# Exploring a nanobody interface with a PilT domain protein

Our target is the PilT protein domain protein from Candidatus Levybacteria, or possibly one domain of it.

Target sequence: MKKLFLDTNIFLRFFLRDNENQYRDVCRLFAKIEEGNFKPYTSSIVFLELNYVVRNIYKLPIEEVLDYIRAVKEIRGMTVIGKTNTDKAINLYKKYKIKLGDCFIASQLPDEAVLVSYDRDFKKIKEIKSQTPDEIFKELGLLG

Starting nanobody, numbered sequentially rather than by an antibody scheme: EVQLVESGGGLVQAGGSLRLSCVASGISSRLLHMAWYRQPPGNERDWVATIANDDTYYADSVKGRFTVSRDNAKNTLYLQMNSLEPEDTATYYCWDYGRAIWGQGTLVTVSS

Predicted starting complex, target first:
């Protein structure tokens, strides 16, 4: 079963619908996860970033953030990673010079997991595979 | 506080139809991201269908037989179930993704 680590912007598209086309792609991805086609992961760092964006950029109350986190935990097969690899994150920052928070997220990926994100900075990291939902569907549909 | 109340379950013969309702009350959920799940006796809760704004998604086991829809004026989510089979026997729950709340469930029993 293919492992997917879901980045913050995936959840933002789903809950806030701030980009219509990406919203539809995320909804399709979640339907496949609910069908049992993928093993989903995310992390507490993603939850902290979700909190920051929802409250400070979208100006929504903490109650919305708490509800979103609870909904994420109810997603079929979801594993929330609490541990970080600080040394790995620092080394990724030194090597690629992308945002430190993104380096921490990248450091948490389970072995062979795909980081699902719209942030193109993740594609700079050679040690990981990063795809958008659309790229995942194209790869599987074209190969199937 | 938002509450979800399912209704419309009952006993039906195989090949029959039922329509389930889920009424949202209290502070509005707007019914933007809603889903139906079901729990067969002695089994885990399984995803059935999702309505996300105007788009709908279905589990393969129900595709073509079940239709999810919404009436925002009545704050009600529907599940139209056609061509019912004994394997569809379960307690059906509605779920609000935005509020992370479950309804209490309504039992559907499909007899052969």

No experiments stand behind these structures or binding outcomes; all are predictions.

## 1. Position 52

We begin with leucine in place of Ala52, in CDR2, which yields a binder predicted to grip less firmly than the starting design. Alanine rests against the target's Tyr23, whereas leucine meets its Phe14 and Cys27. Other contacts disappear, including binder Asp55's salt bridge to target Arg24, so the extra bulk may displace its neighbours. We keep alanine.

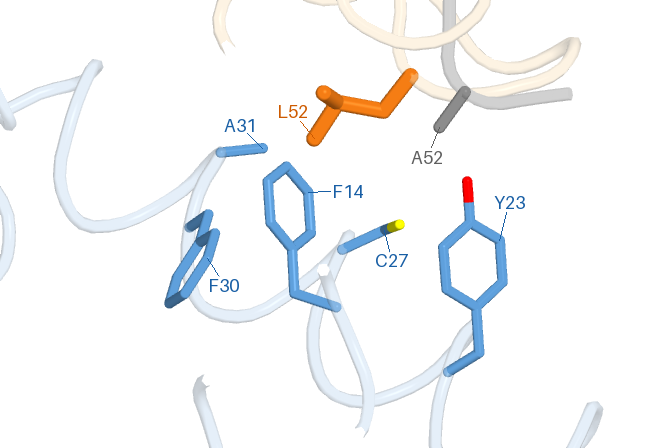
Leucine (orange) in place of Ala52 (gray), with target Phe14, Tyr23 and Cys27 in blue. Dashes in these pictures mark polar contacts in a single prediction; only those that persist from model to model count as bonds in the text.

## 2. Position 97

Methionine in place of Tyr97, in CDR3, brings a large predicted affinity loss. Methionine keeps tyrosine's contact with target Phe14 and adds Phe30 and Ile75, but the binder's Asp60, Trp95 and Ala100 lose contacts. Notice that a local gain can come with losses elsewhere.

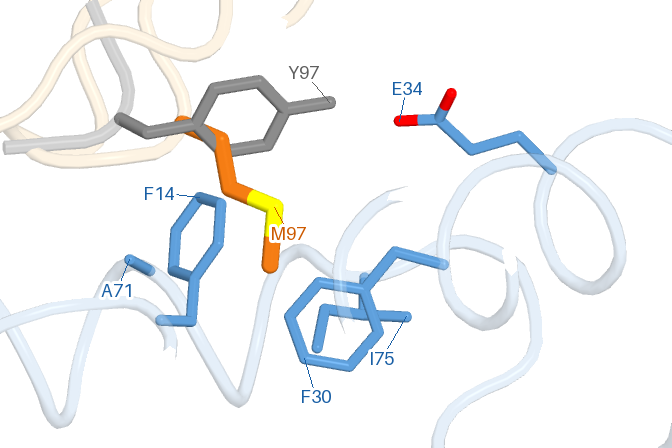
Methionine in place of Tyr97, near target Phe14, Phe30 and Ile75.

## 3. Position 98

With alanine in place of Gly98, predicted binding is greatly diminished. This CDR3 glycine only grazes target Asp67 and Tyr68, yet the mutant cannot be placed reliably. Perhaps the loop needs a backbone shape that glycine adopts more easily.

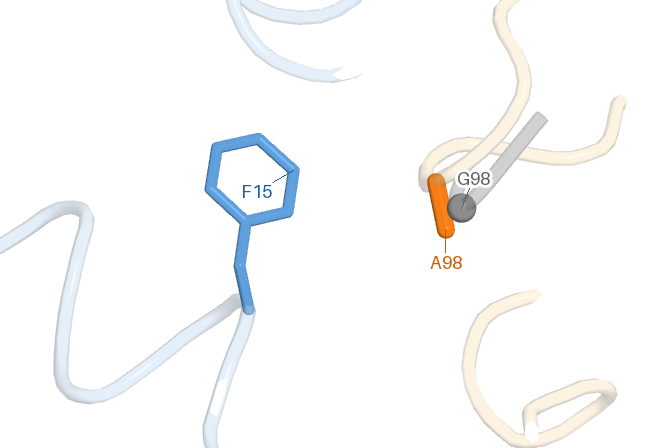
Alanine in place of Gly98, near target Phe15.

## 4. Positions 33, 97 and 99

Now take valine in place of His33, phenylalanine in place of Tyr97 and asparagine in place of Arg99. The modelled grip is much weaker. Originally, His33 in CDR1 hydrogen-bonds to target Tyr23, Tyr97 touches target Phe14, and Arg99 pairs with target Glu64. Valine cannot make that bond and asparagine lacks the charge, but no dependable structure emerges, and we cannot apportion blame.

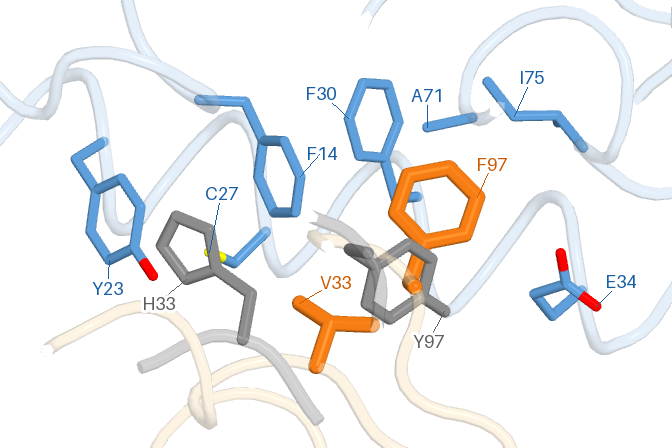
Phenylalanine in place of Tyr97 and valine in place of His33, near target Phe14 and Tyr23.

## 5. Positions 32, 53 and 100

Proline in place of Leu32, glycine in place of Asn53 and glycine in place of Ala100 give a steep predicted affinity loss. Leu32 brushes target Tyr23, Asn53 hydrogen-bonds to target Arg17, and Ala100 lies against target Asp67, Arg70 and Ala71. The mutant's placement is uncertain; altering backbone flexibility in all three loops may unsettle them.

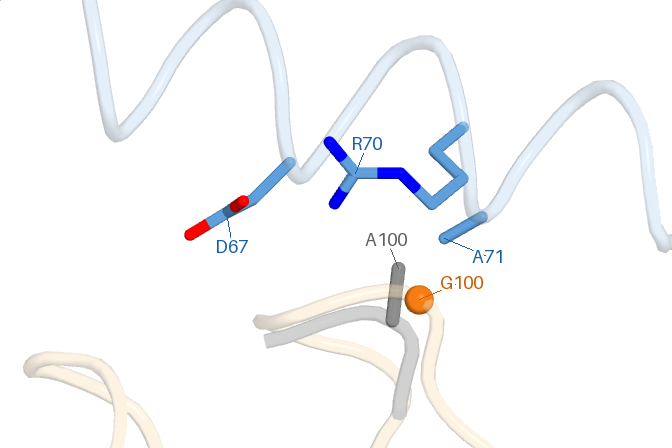
Glycine in place of Ala100, near target Asp67, Arg70 and Ala71.

## 6. Positions 52, 53 and 97

This mutant has serine in place of Ala52, aspartate in place of Asn53 and phenylalanine in place of Tyr97; computed binding is sharply diminished. Serine gives up target Tyr23, aspartate pairs with target Arg24 instead of meeting Arg17, and phenylalanine adds target Phe30, Ala71 and Ile75. Binder His33 also loses Tyr23, which may outweigh the new packing.

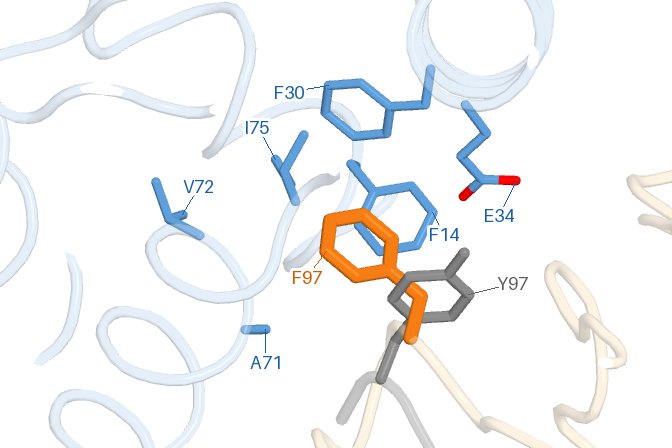
Phenylalanine in place of Tyr97, near target Phe14, Phe30, Ala71 and Ile75.

## 7. Position 53

Aspartate in place of Asn53, alone, yields a binder expected to hold far less firmly. Its hydrogen bond to target Arg17 becomes a salt bridge, which sounds attractive. But binder Asp60 loses its backbone hydrogen bond with target Glu35, and Ala100 leaves target Asp67. The local contact does not explain the drop.

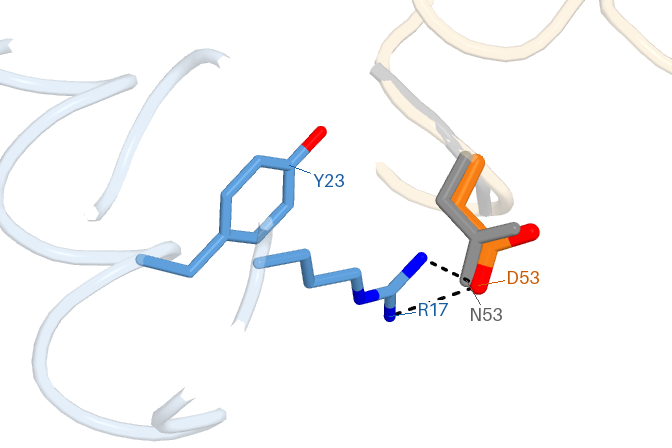
Aspartate in place of Asn53, near target Arg17 and Tyr23.

## 8. Position 32

Isoleucine in place of Leu32, in CDR1, brings a predicted affinity gain and becomes the running best. Leucine skims target Tyr23, isoleucine finds no consistent partner, and binder Arg99 loses its bridge to target Glu64. The contacts leave this gain unexplained.

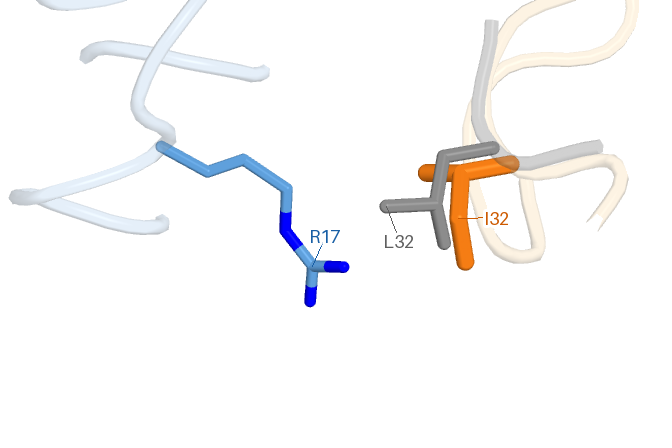
Isoleucine in place of Leu32, near target Arg17.

## 9. Position 58

With arginine in place of Tyr58, in CDR2, modelled binding is much diminished. Tyrosine only just reaches target Glu35. You might expect arginine to pair with that acid, but it makes no lasting target contact, and the reason for so large a loss is unclear.

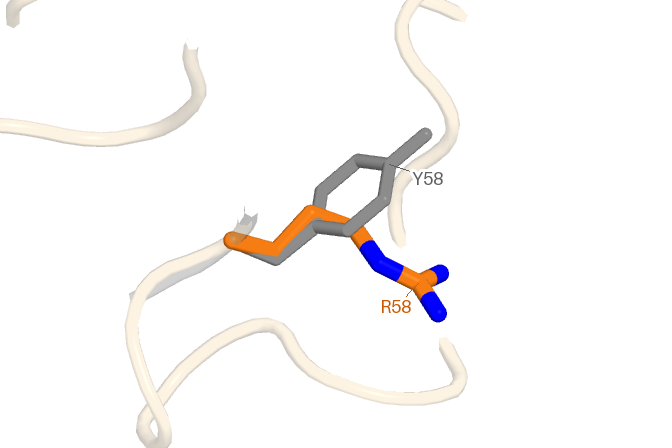
Arginine in place of Tyr58, with no target residue close enough to draw.

## 10. Position 97

Valine in place of Tyr97 yields a far weaker predicted grip than the running best. No convincing complex emerges. A short, branched side chain probably cannot reproduce the ring's fit against target Phe14.

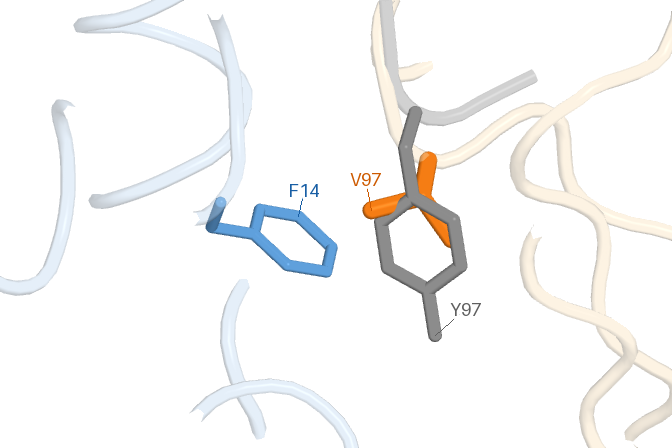
Valine in place of Tyr97, near target Phe14.

## 11. Position 33

Asparagine in place of His33 gives a computed affinity gain, and we carry it forward. Like histidine, it touches and hydrogen-bonds to target Tyr23, but it also rests against target Phe14 and bonds to its backbone. The compact amide seems well sized to link both. Binder Trp47 additionally gains target Glu35, and binder Asn53 gains target Tyr23.

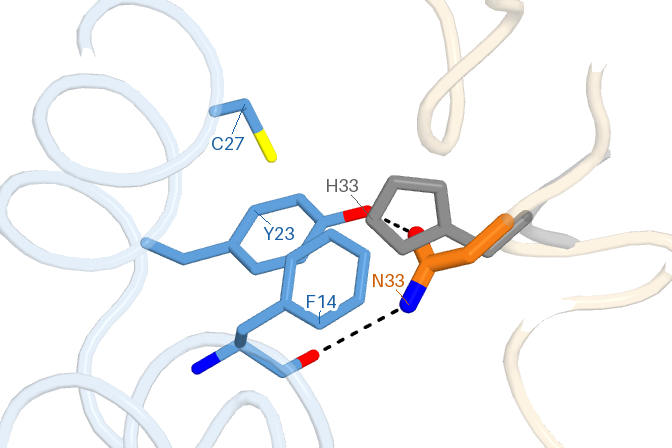
Asparagine in place of His33, near target Phe14, Tyr23 and Cys27.

## 12. Position 52

Put valine in place of Ala52, and predicted binding is severely diminished. In the running best, alanine sits against target Cys27. The mutant has no trustworthy placement, suggesting too little room for a branched side chain.

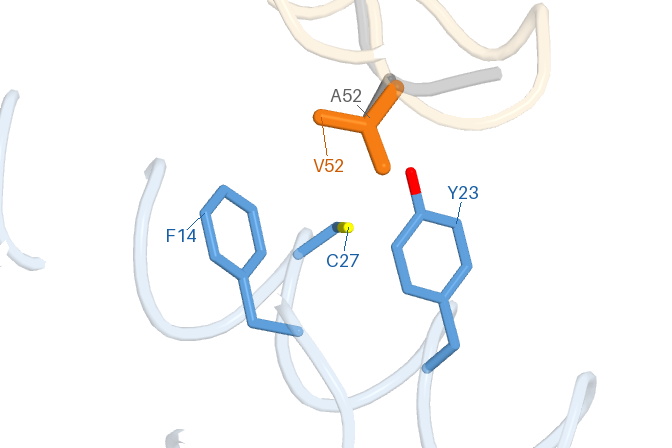
Valine in place of Ala52, laid onto the earlier design's pose, near target Phe14, Tyr23 and Cys27.

## 13. Positions 53, 58 and 99

Glycine in place of Asn53, histidine in place of Tyr58 and lysine in place of Arg99 yield a binder predicted to grip more firmly. All three join the running best.

Glycine keeps the backbone hydrogen bond to target Tyr23 but releases target Arg17, which now pairs with binder Asp54. Histidine, like tyrosine, hardly meets target Glu35. Arg99 is by now bridging to target Glu64 again, and lysine reaches both Glu64 and Asp67. Better charge pairing is a plausible cause, though we cannot credit any one substitution.

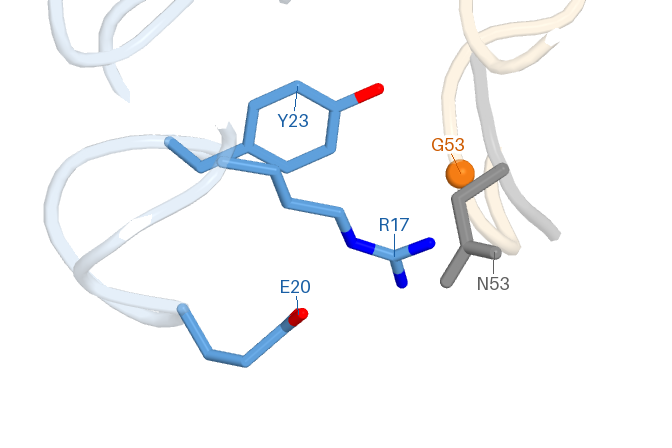
Glycine in place of Asn53, near target Arg17, Glu20 and Tyr23.

## 14. Positions 30, 52 and 53

Threonine in place of Arg30, lysine in place of Ala52 and alanine in place of Gly53 bring a large predicted affinity loss. The bound arrangement is unresolved. Removing CDR1's salt bridge to target Glu64, crowding target Cys27 or straining the backbone beside target Tyr23 could each contribute.

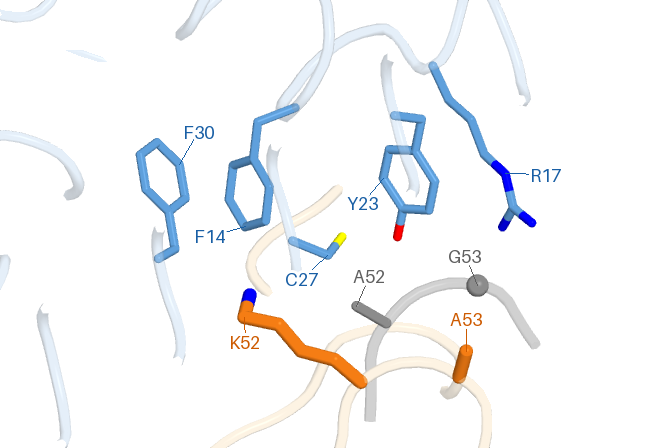
Lysine in place of Ala52 and alanine in place of Gly53, near target Arg17, Tyr23 and Cys27.

## 15. Positions 30, 57 and 97

Here we have proline in place of Arg30, threonine in place of Tyr57 and glycine in place of Tyr97; expected binding is greatly diminished. On the target, Arg30 pairs with Glu64, Tyr57 covers Cys27, Arg28 and Ala31, and Tyr97 meets Phe14. The mutant cannot be positioned with confidence, plausibly because a charge and two rings go at once.

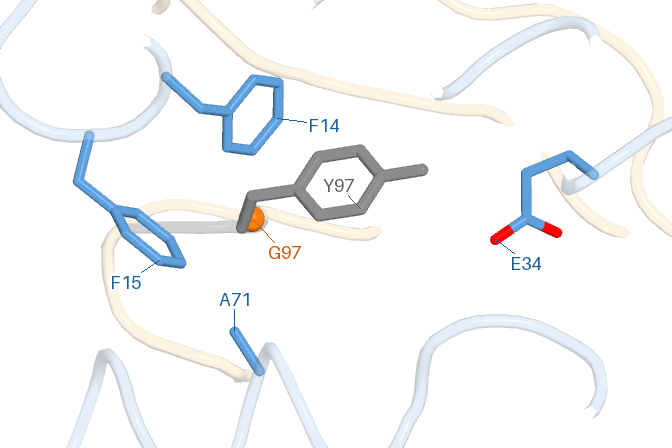
Glycine in place of Tyr97, laid onto the earlier design's pose, near target Phe14, Phe15 and Ala71.

## 16. Position 55

Serine in place of Asp55, in CDR2, yields a binder predicted to grip about as firmly, so the running best stands. The salt bridge to target Arg24 goes and nothing replaces it. Apparently it contributes little, perhaps because water competes for those charges.

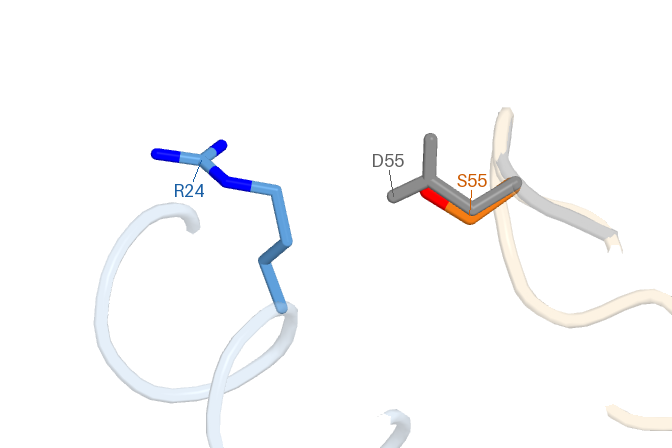
Serine in place of Asp55, near target Arg24.

## 17. Position 57

Asparagine in place of Tyr57, also in CDR2, gives a heavy computed affinity loss. Tyrosine spans target Cys27, Arg28 and Ala31, while asparagine reaches only Ala31. Binder Ala52 picks up target Tyr23, but that seems poor compensation for a broad ring along a helix.

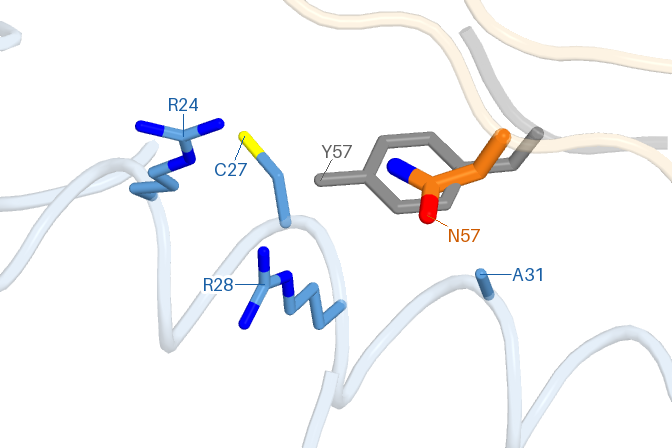
Asparagine in place of Tyr57, near target Cys27, Arg28 and Ala31.

## 18. Position 33

With isoleucine in place of Asn33, predicted binding is strongly diminished. Isoleucine still touches target Phe14 but cannot make asparagine's hydrogen bonds. Binder Leu31 gains target Phe15, while binder Asp54 loses target Arg17. Despite its aromatic surroundings, this position appears to need a polar group.

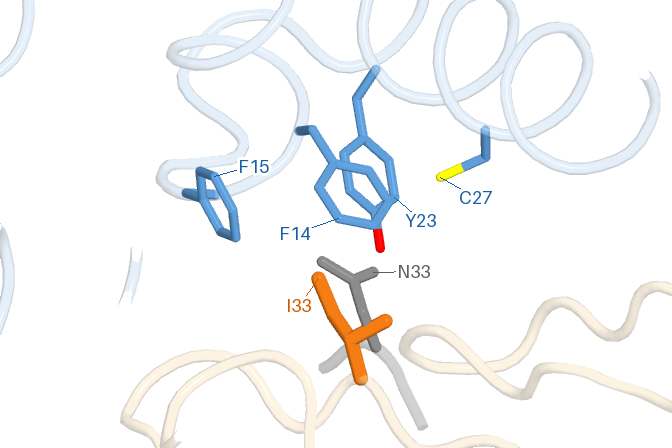
Isoleucine in place of Asn33, near target Phe14, Phe15 and Tyr23.

## What this target wants

The best design overall is mutant 13, carrying Ile32, Asn33, Gly53, His58 and Lys99. It is predicted to bind far better than the start, with a confidently modelled interface.

Final sequence: EVQLVESGGGLVQAGGSLRLSCVASGISSRLINMAWYRQPPGNERDWVATIAGDDTYHADSVKGRFTVSRDNAKNTLYLQMNSLEPEDTATYYCWDYGKAIWGQGTLVTVSS

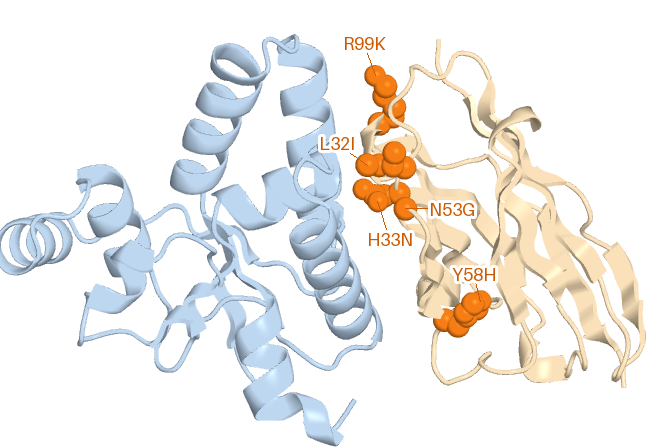
The final complex, with the target pale blue, the binder pale orange and side chains that differ from the start as orange spheres.

So what do the predictions favor? They favor a compact hydrogen-bonding side chain at binder position 33, linking the target's Phe14 backbone and Tyr23. They favor isoleucine at 32, alanine at 52, glycine at 98, and tyrosines at 57 and 97 to lie against the target's helices.

Glycine at 53 and lysine at 99 are favored as part of a combination that adds salt bridges to target Arg17 and Asp67. The binder's Tyr37, Trp47 and Asp60 engage the target around Glu34 and Glu35, and Trp95 and Ala100 cover the helix around target Ala71, although none is varied alone.

The predictions argue against bulk at 52, a purely hydrophobic residue at 33, aspartate at 53, arginine at 58, and giving up the ring at 57 or 97. They also advise judging salt bridges in context: adding one can accompany a large predicted loss, while removing another changes little.